The target was a bacterial STAS domain-containing protein.

Target sequence: MERIPILRMGDLLLVTIQVDMHDRLAMQLQDDLTERIVSDGAKGVLIDISALDLVDSFIGRMISNTAAMARVLDARTVVVGMQPAVAITLVELGLTLHGVKTALNVEKGMALLGKSYR

Starting nanobody, numbered sequentially along the chain: QVQLQESGGGLVQPGSSLRLSCAASGFTFDDYLIAWVRQAPGKGPEWVSSISADGGYPWYATSVKGRFSISRDNPSKTLYLQMNSLRPEDSAVYYCARADYSDDDPDLVYRGQGTQVTVSS

Backbone model:
């Protein structure tokens, strides 16, 4: 059974999005992530999309839902590794990432989340 | 100004159904993913379900999958939650929510006053 790994990094969880993402895999990730945020007491989620050179409306919607879901559970989300072409596509899809922060890489994303945990 | 108003709650027996509504105003409803969140007394918020802005992609918490159905009607700016096979553990105040991120207020979520759902024999 295929699952996206969720890495624990202290108070944060890291997820890497793959190019072959499909509906069932995305739903399993949503289920796993909600469980892990609560069980681990996670304060933040890093979504690494550096493997993506192209994004569609399905991936964009999944990112938006993940951020909204995490926020409701008192965890903050930062998207990292976004390539310029992907950023343009997300804006064109109407996913302005309103309510989602972005950072260059995992280190910068962790720094953003550290500022939010004072 | 963003306004969300929930309705449709009530006191019902286990196994019953209810349909919740959420009327939205003060923002471009069609642009936003909206979620249902519930909160029982003395507990933290629990995400229940979300739906994409265009209504094409619903998501459900494991605890409600197969029993609840989320939908939206963008022309009428209304969100719905059909709740079937209700259980006592579904008892809570239900909110529809649009979560915005803010560096200055980590708890900022737009939601209404909620509607009470009580499932008891």

All structures and binding outcomes described here were predicted by computation, and none was measured.

## Step 1: S52R, D54E, D103E

Introducing S52R, D54E and D103E gave much looser predicted binding than the starting design, which remained the current lead. In CDR2, Ser52 had rested against target Arg61 and Asp54 had formed a salt bridge with it, while Asp103 in CDR3 had paired with target Lys101. The variant could not be placed reliably. Repulsion between the new arginine and target Arg61 was a plausible cause, but no edit was tested alone.

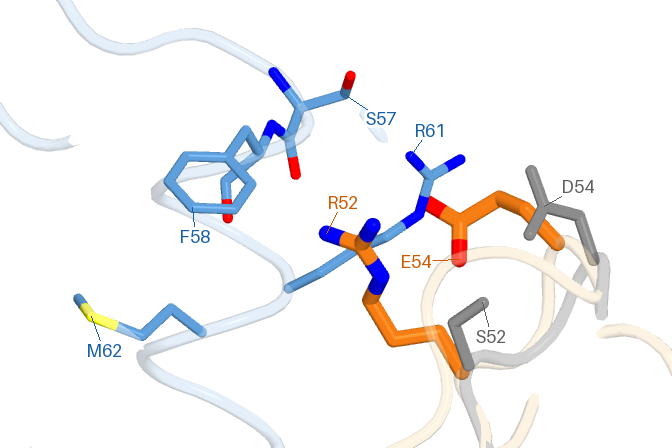
S52R and D54E overlaid on the earlier pose, with old side chains in gray, new ones in orange, and target Ser57, Phe58, Arg61 and Met62 in blue. Each close-up shows one of several predicted models, with close polar atoms joined by dashes; some don't hold up in repeat predictions, and the text doesn't count them.

## Step 2: L33I, S52R, R98S

The predicted affinity conferred by L33I, S52R and R98S fell far below that of the current lead. Leu33 in CDR1 had lain against target Ser64 and Asn65, whereas Arg98 in CDR3 had made no consistent contact. No dependable binding mode emerged. The recurrence of S52R fitted a charge conflict with target Arg61, without establishing one.

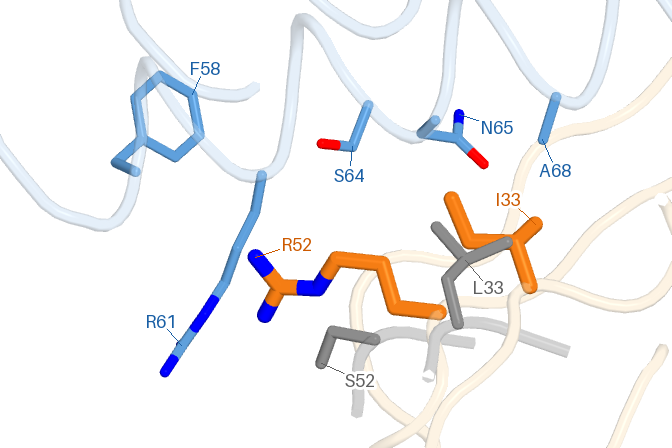
L33I and S52R beside target Phe58, Arg61, Ser64, Asn65 and Ala68.

## Step 3: D100N, Y101L, P106D

What D100N, Y101L and P106D did to modelled binding was leave it about the same, and they were not retained. The pose shifted: CDR3 positions 100 and 106 lost their backbone hydrogen bonds to the target, and binder Asp103 lost its salt bridge. Where Tyr101 had met target Arg76, Gly99 and Lys101, the leucine met Ala67, Ala68 and Arg71. New packing of binder Trp59 on target Met69 and binder Asp107 on target Arg71 may have offset the losses.

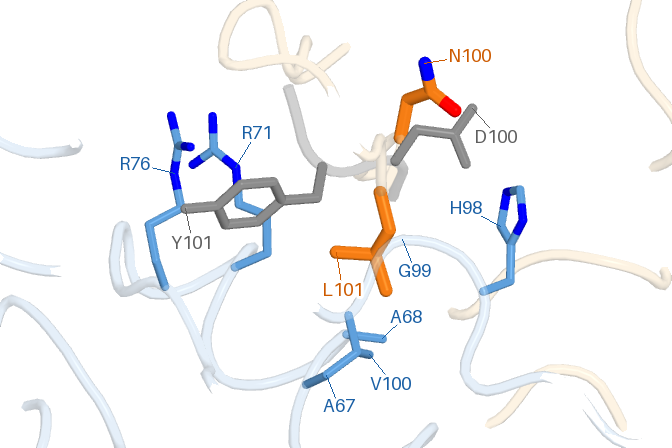
Y101L and D100N among target residues including Ala67, Ala68, Arg71 and Arg76.

## Step 4: S50G, S102L, D103N

With S50G, S102L and D103N introduced, computed binding was much looser. Ser50 in CDR2 had hydrogen-bonded to target Asn65, Ser102 in CDR3 had grazed target Arg71, and Asp103 had paired with target Lys101. The variant had no well-defined pose. Removing the hydroxyl or the charge could have cost a polar interaction, although the effects could not be separated.

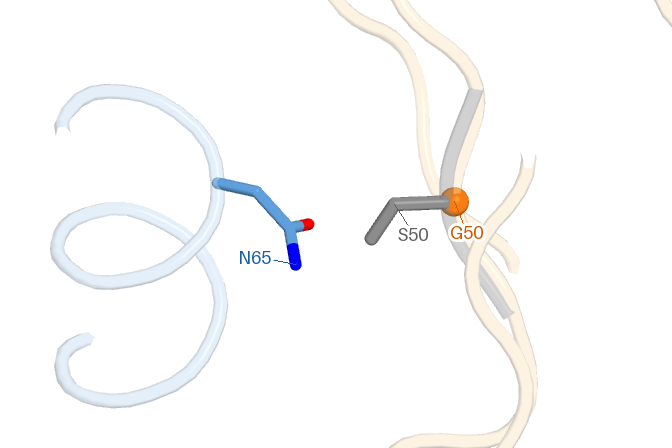
S50G overlaid on the earlier pose beside target Asn65.

## Step 5: S102Q

The affinity expected from S102Q trailed that of the current lead. Binder Ser102 had made only marginal contact with target Arg71, yet glutamine left the binding mode uncertain. The contacts did not explain the decline.

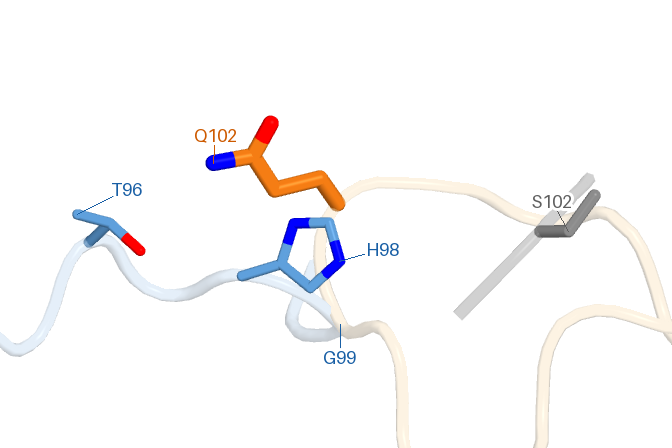
S102Q overlaid on the earlier pose near target Thr96, His98 and Gly99.

## Step 6: D100L

The effect of D100L on predicted binding was to weaken it greatly. Binder Asp100 had formed a backbone hydrogen bond with target Arg71, and no credible complex was obtained with leucine. Because a backbone bond does not require a particular side chain, the effect may have been indirect, through the shape of CDR3.

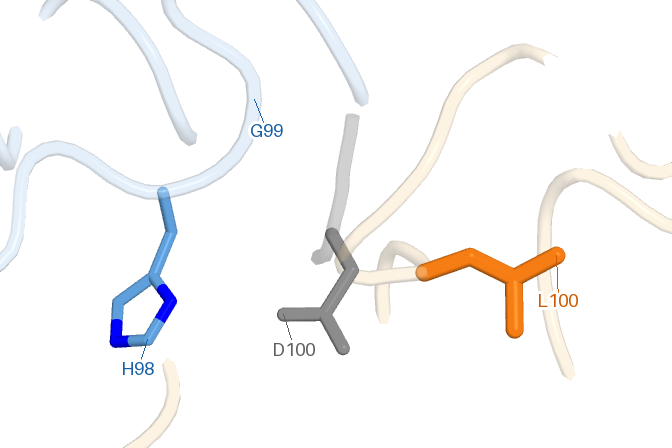
D100L near target His98 and Gly99.

## Step 7: I34M

Introducing I34M loosened modelled binding. Ile34 in CDR1 had no persistent contact with the target, so the interface offered no direct reason for the variant's uncertain pose. This position usually points into the nanobody core, where a longer, unbranched side chain might have disturbed support for the loops.

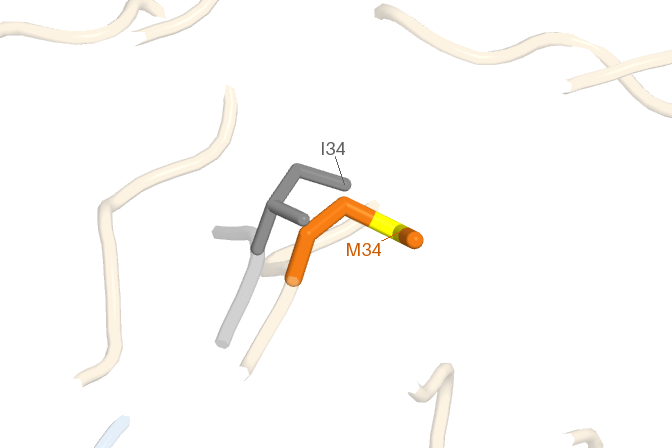
I34M, with no target residue close enough to be drawn.

## Step 8: Y57R

The computed affinity conferred by Y57R was lower than that of the current lead. Tyr57 in CDR2 had packed against target Phe58 and Arg61, and the arginine variant could not be positioned with confidence. Exchanging an aromatic ring for a positive charge probably suited neither neighbor.

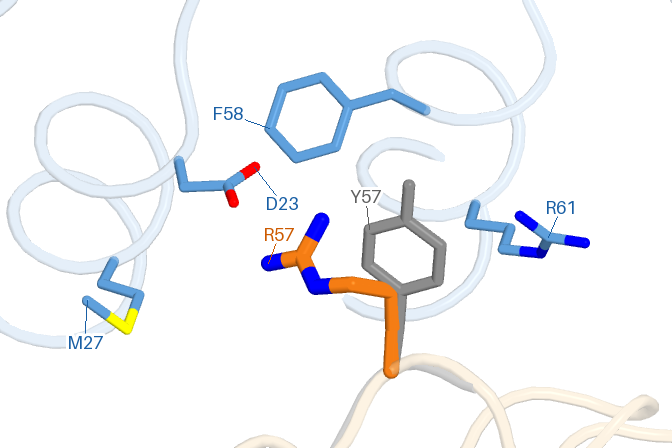
Y57R overlaid on the earlier pose beside target Asp23, Met27, Phe58 and Arg61.

## Step 9: D100A

What D100A did to predicted binding was weaken it. The pose in which binder Asp100 had bonded through the backbone to target Arg71 was no longer reliably recovered. Both alanine and leucine had now fared poorly, while asparagine had been tolerated alongside other edits, suggesting that the loop preferred a small polar residue here.

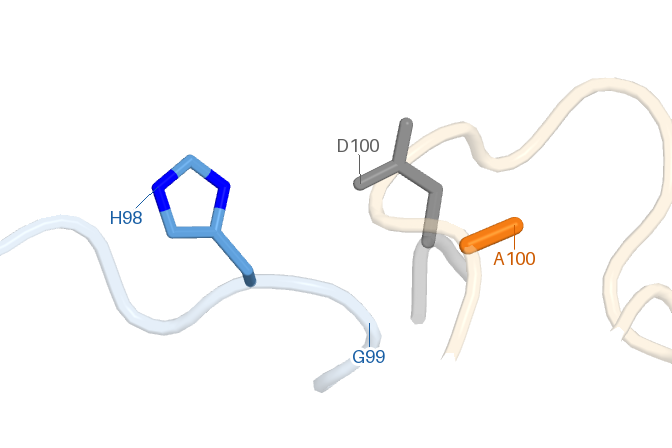
D100A near target His98 and Gly99.

## Step 10: Y57N, W59S, Y101W

When Y57N, W59S and Y101W were introduced, modelled binding became much looser. Binder Tyr57 and Trp59 had together covered target Phe58, Arg61 and Asn65, and Tyr101 had reached target Arg76, Gly99 and Lys101. No convincing pose remained. Loss of the CDR2 rings may have been responsible, though the larger ring in CDR3 could also have contributed.

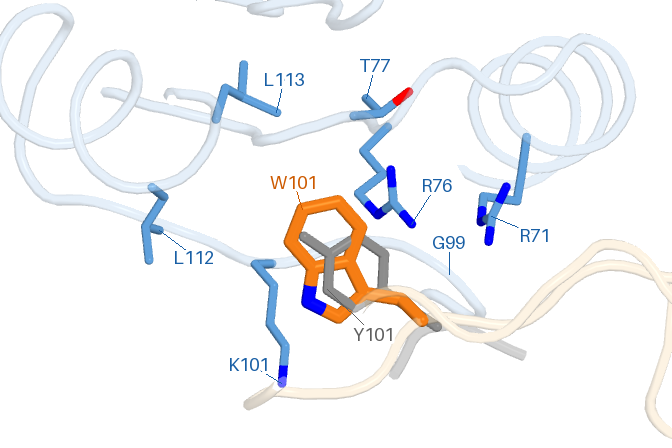
Y101W among target residues including Arg71, Arg76, Gly99 and Lys101.

## Step 11: W59G

The predicted affinity conferred by W59G lay far below that of the current lead. Glycine removed the indole that had rested on target Arg61 and Asn65, and the binder's placement became unreliable. This single edit pointed to a need for the broad tryptophan surface, although added backbone flexibility may also have mattered.

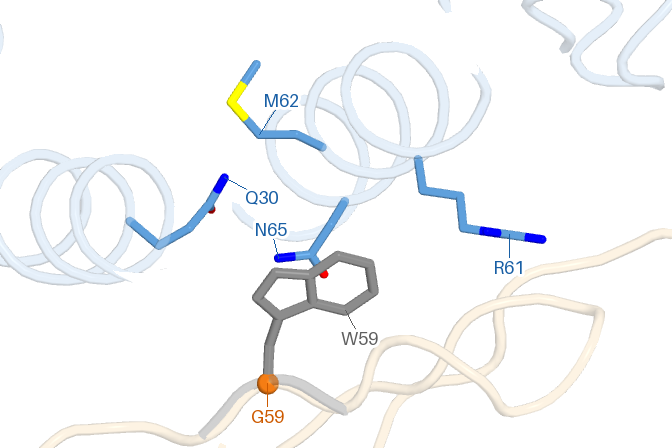
W59G overlaid on the earlier pose beside target Gln30, Arg61, Met62 and Asn65.

## Step 12: Y57L

The effect of Y57L on computed binding was to weaken it sharply. The tyrosine's packing against target Phe58 and Arg61 gave way to an ill-defined complex. Taken with Y57R, this suggested that neither hydrophobicity nor length could substitute for the flat, hydroxyl-bearing ring.

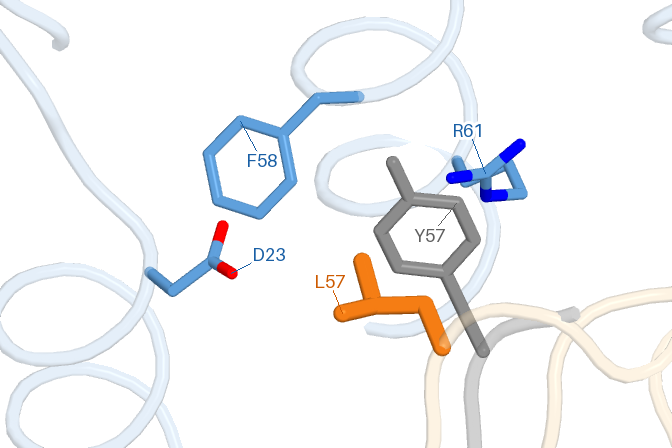
Y57L beside target Asp23, Phe58 and Arg61.

## Step 13: V109L

Introducing V109L tightened predicted binding, and the variant became the current lead. Val109 in CDR3 had only brushed target Arg71, whereas leucine, longer by one carbon, packed against it. The added reach apparently outweighed the loss of backbone hydrogen bonds from binder Asp100 to target Arg71 and from binder Pro106 to target Arg71 and Arg76.

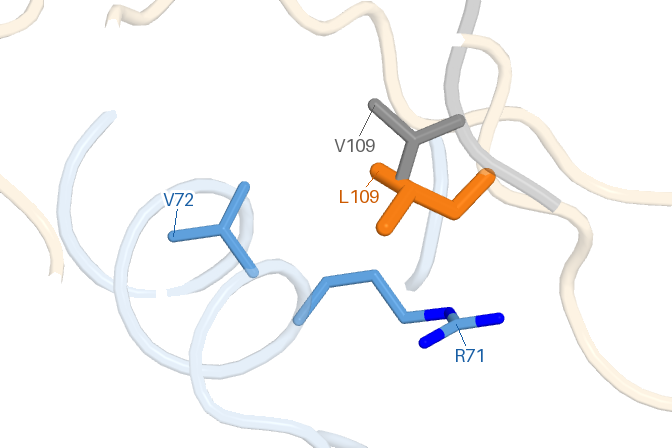
V109L beside target Arg71 and Val72.

## Step 14: D31N, L33F, L108K

The affinity expected from D31N, L33F and L108K trailed that of the current lead by a wide margin. Binder Leu33 had contacted target Asn65, Leu108 in CDR3 had skimmed target Arg71, and Asp31 in CDR1 had no regular partner. The variant lacked a trustworthy pose. Crowding by phenylalanine and repulsion between lysine and target Arg71 were both possible, but neither was isolated.

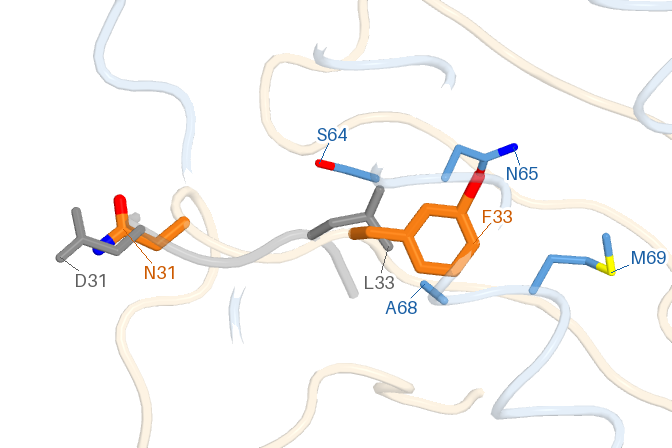
L33F and D31N with target Ser64, Asn65, Ala68 and Met69.

## Step 15: D100N, Y101Q, D107W

What D100N, Y101Q and D107W did to predicted binding was strengthen it greatly, and all three joined V109L in the current lead. Asp107 in CDR3 had scarcely reached target Arg71 and Arg76. Tryptophan instead lay against target Arg76, Thr77, Val78, Lys101, Leu113 and Ser116, made a backbone hydrogen bond to Arg71, and hydrogen-bonded to the backbone of Thr77. Binder residue 101 exchanged packing on target Lys101 for a backbone hydrogen bond to target His98, while residue 100 stayed peripheral.

As the pose shifted, binder Trp59 left target Asn65 and hydrogen-bonded to target Asp31. Binder Ala99 and Pro106 gained packing on target Ala68 and Gly99, respectively. The indole's fit against the target's strands and adjoining helix was the likeliest source of the gain, but the result belonged to the three edits together.

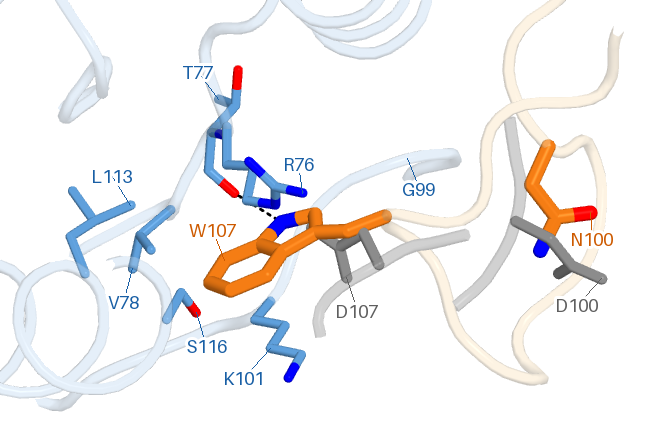
D107W and D100N with target Arg76, Thr77, Val78, Gly99, Lys101, Leu113 and Ser116.

## Step 16: Y32S

With Y32S introduced, modelled binding was tighter, and the edit was added to the current lead. Neither tyrosine nor serine at this CDR1 position made lasting contact with the target, and binder Ser50 and Trp59 lost their packing on target Met69. The contacts therefore did not account for the improvement.

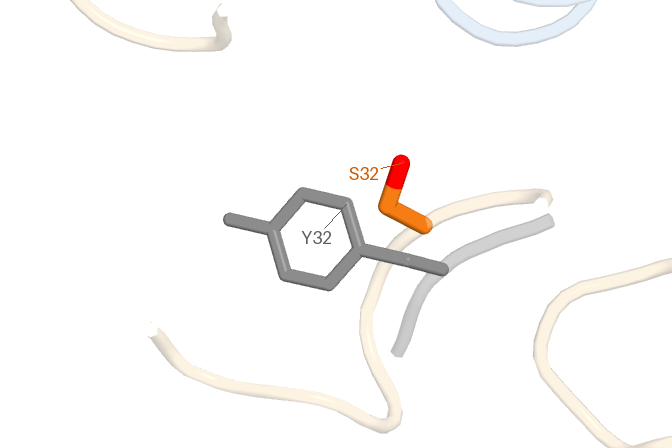
Y32S, with no target residue near enough to be shown.

## Step 17: D31R

The computed affinity conferred by D31R roughly equalled that of the current lead, and the edit was not kept. Unlike the binder's aspartate, the arginine residue engaged the target, through a backbone hydrogen bond to His98. In the shifted pose, binder Leu33 moved from target Met69 and Val72 to Ser64 and Asn65, and binder Val37 replaced Ala35 against target Val72. Gains and losses appeared to cancel.

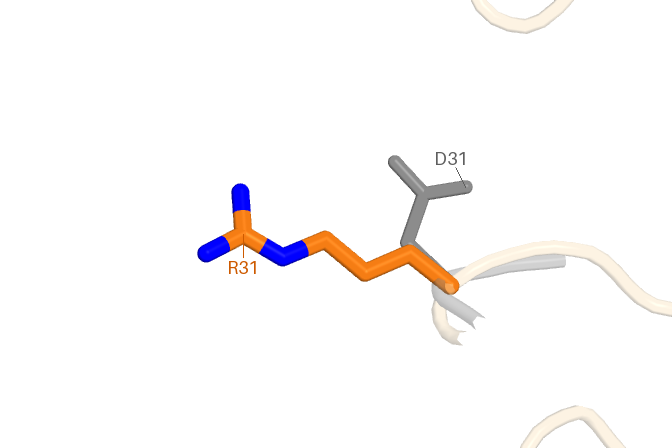
D31R with the old binder overlaid on the new pose and no target residue close enough to be drawn.

## Step 18: A99Y

The effect of A99Y on predicted binding was to weaken it. Ala99 in CDR3 had sat against target Ala68 and Arg71. Tyrosine kept these contacts, added target Ala67 and Gly99, and hydrogen-bonded to the backbone of Ala67 and Ala68. However, the pose shifted, taking binder Leu33 off target Met69 and Val72 and binder Ala35 off Val72, while framework Val37 and Trp47 moved onto that patch. The bulky ring may have worsened the overall fit, although a similar rearrangement had been tolerated in step 17.

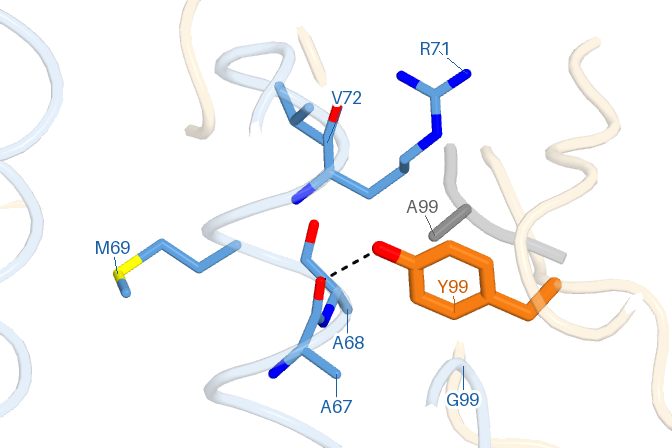
A99Y among target Ala67, Ala68, Met69, Arg71, Val72 and Gly99.

## Step 19: L109S

Introducing L109S gave much looser predicted binding, and the current lead was unchanged. Binder Leu109 had packed against target Arg71 and Val72, whereas serine held no stable contact and the binder adopted a different pose. Leucine's advantage over both valine and serine suggested that this site needed a nonpolar side chain long enough to reach the target helix.

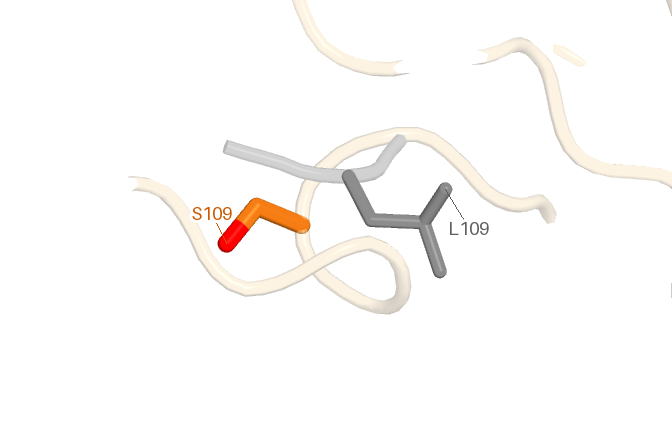
L109S with the old binder overlaid on the new pose and no target residue near enough to be shown.

## Final design and target preferences

The best design overall came from step 16. It carried Y32S, D100N, Y101Q, D107W and V109L, had a confidently modelled interface, and was predicted to bind far better than the starting nanobody.

Final sequence: QVQLQESGGGLVQPGSSLRLSCAASGFTFDDSLIAWVRQAPGKGPEWVSSISADGGYPWYATSVKGRFSISRDNPSKTLYLQMNSLRPEDSAVYYCARANQSDDDPWLLYRGQGTQVTVSS

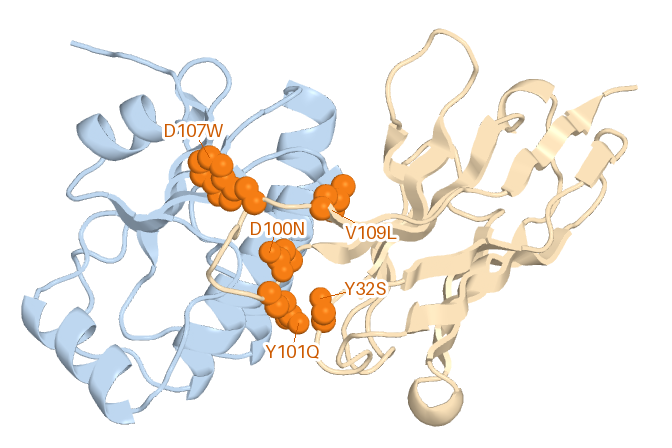
The whole final complex, with the target in pale blue, the binder in pale orange, and side chains that differ from the start as orange spheres.

The predictions favored a CDR3 with tryptophan at 107, spread over target Arg76, Thr77, Val78, Lys101 and Leu113, and leucine at 109 against target Arg71 and Val72. Alongside these, a small Ala99 fitted against target Ala68 and Arg71, while Gln101 and Pro106 followed the target segment from His98 to Lys101. Nonpolar binder residues covered the helical face, with Leu33 on target Met69 and Val72, Ala35 on Val72, and framework Trp47 on target Thr34, Val38 and Leu73. In CDR2, the predictions favored keeping the aromatic Tyr57 and Trp59, which ended up packing on target Met27 and Thr34, respectively, and both hydrogen-bonding to target Asp31. Serine was preferred to tyrosine at binder position 32, for no evident structural reason.

The predictions disfavored removing either CDR2 ring and, on the earlier pose, placing a nonpolar residue at binder position 100, glutamine at 102 or methionine at 34. Combinations containing arginine at 52 also fared poorly, as did a bulky tyrosine at 99 and a short polar side chain at 109. Additional contacts at one position did not by themselves ensure tighter predicted binding.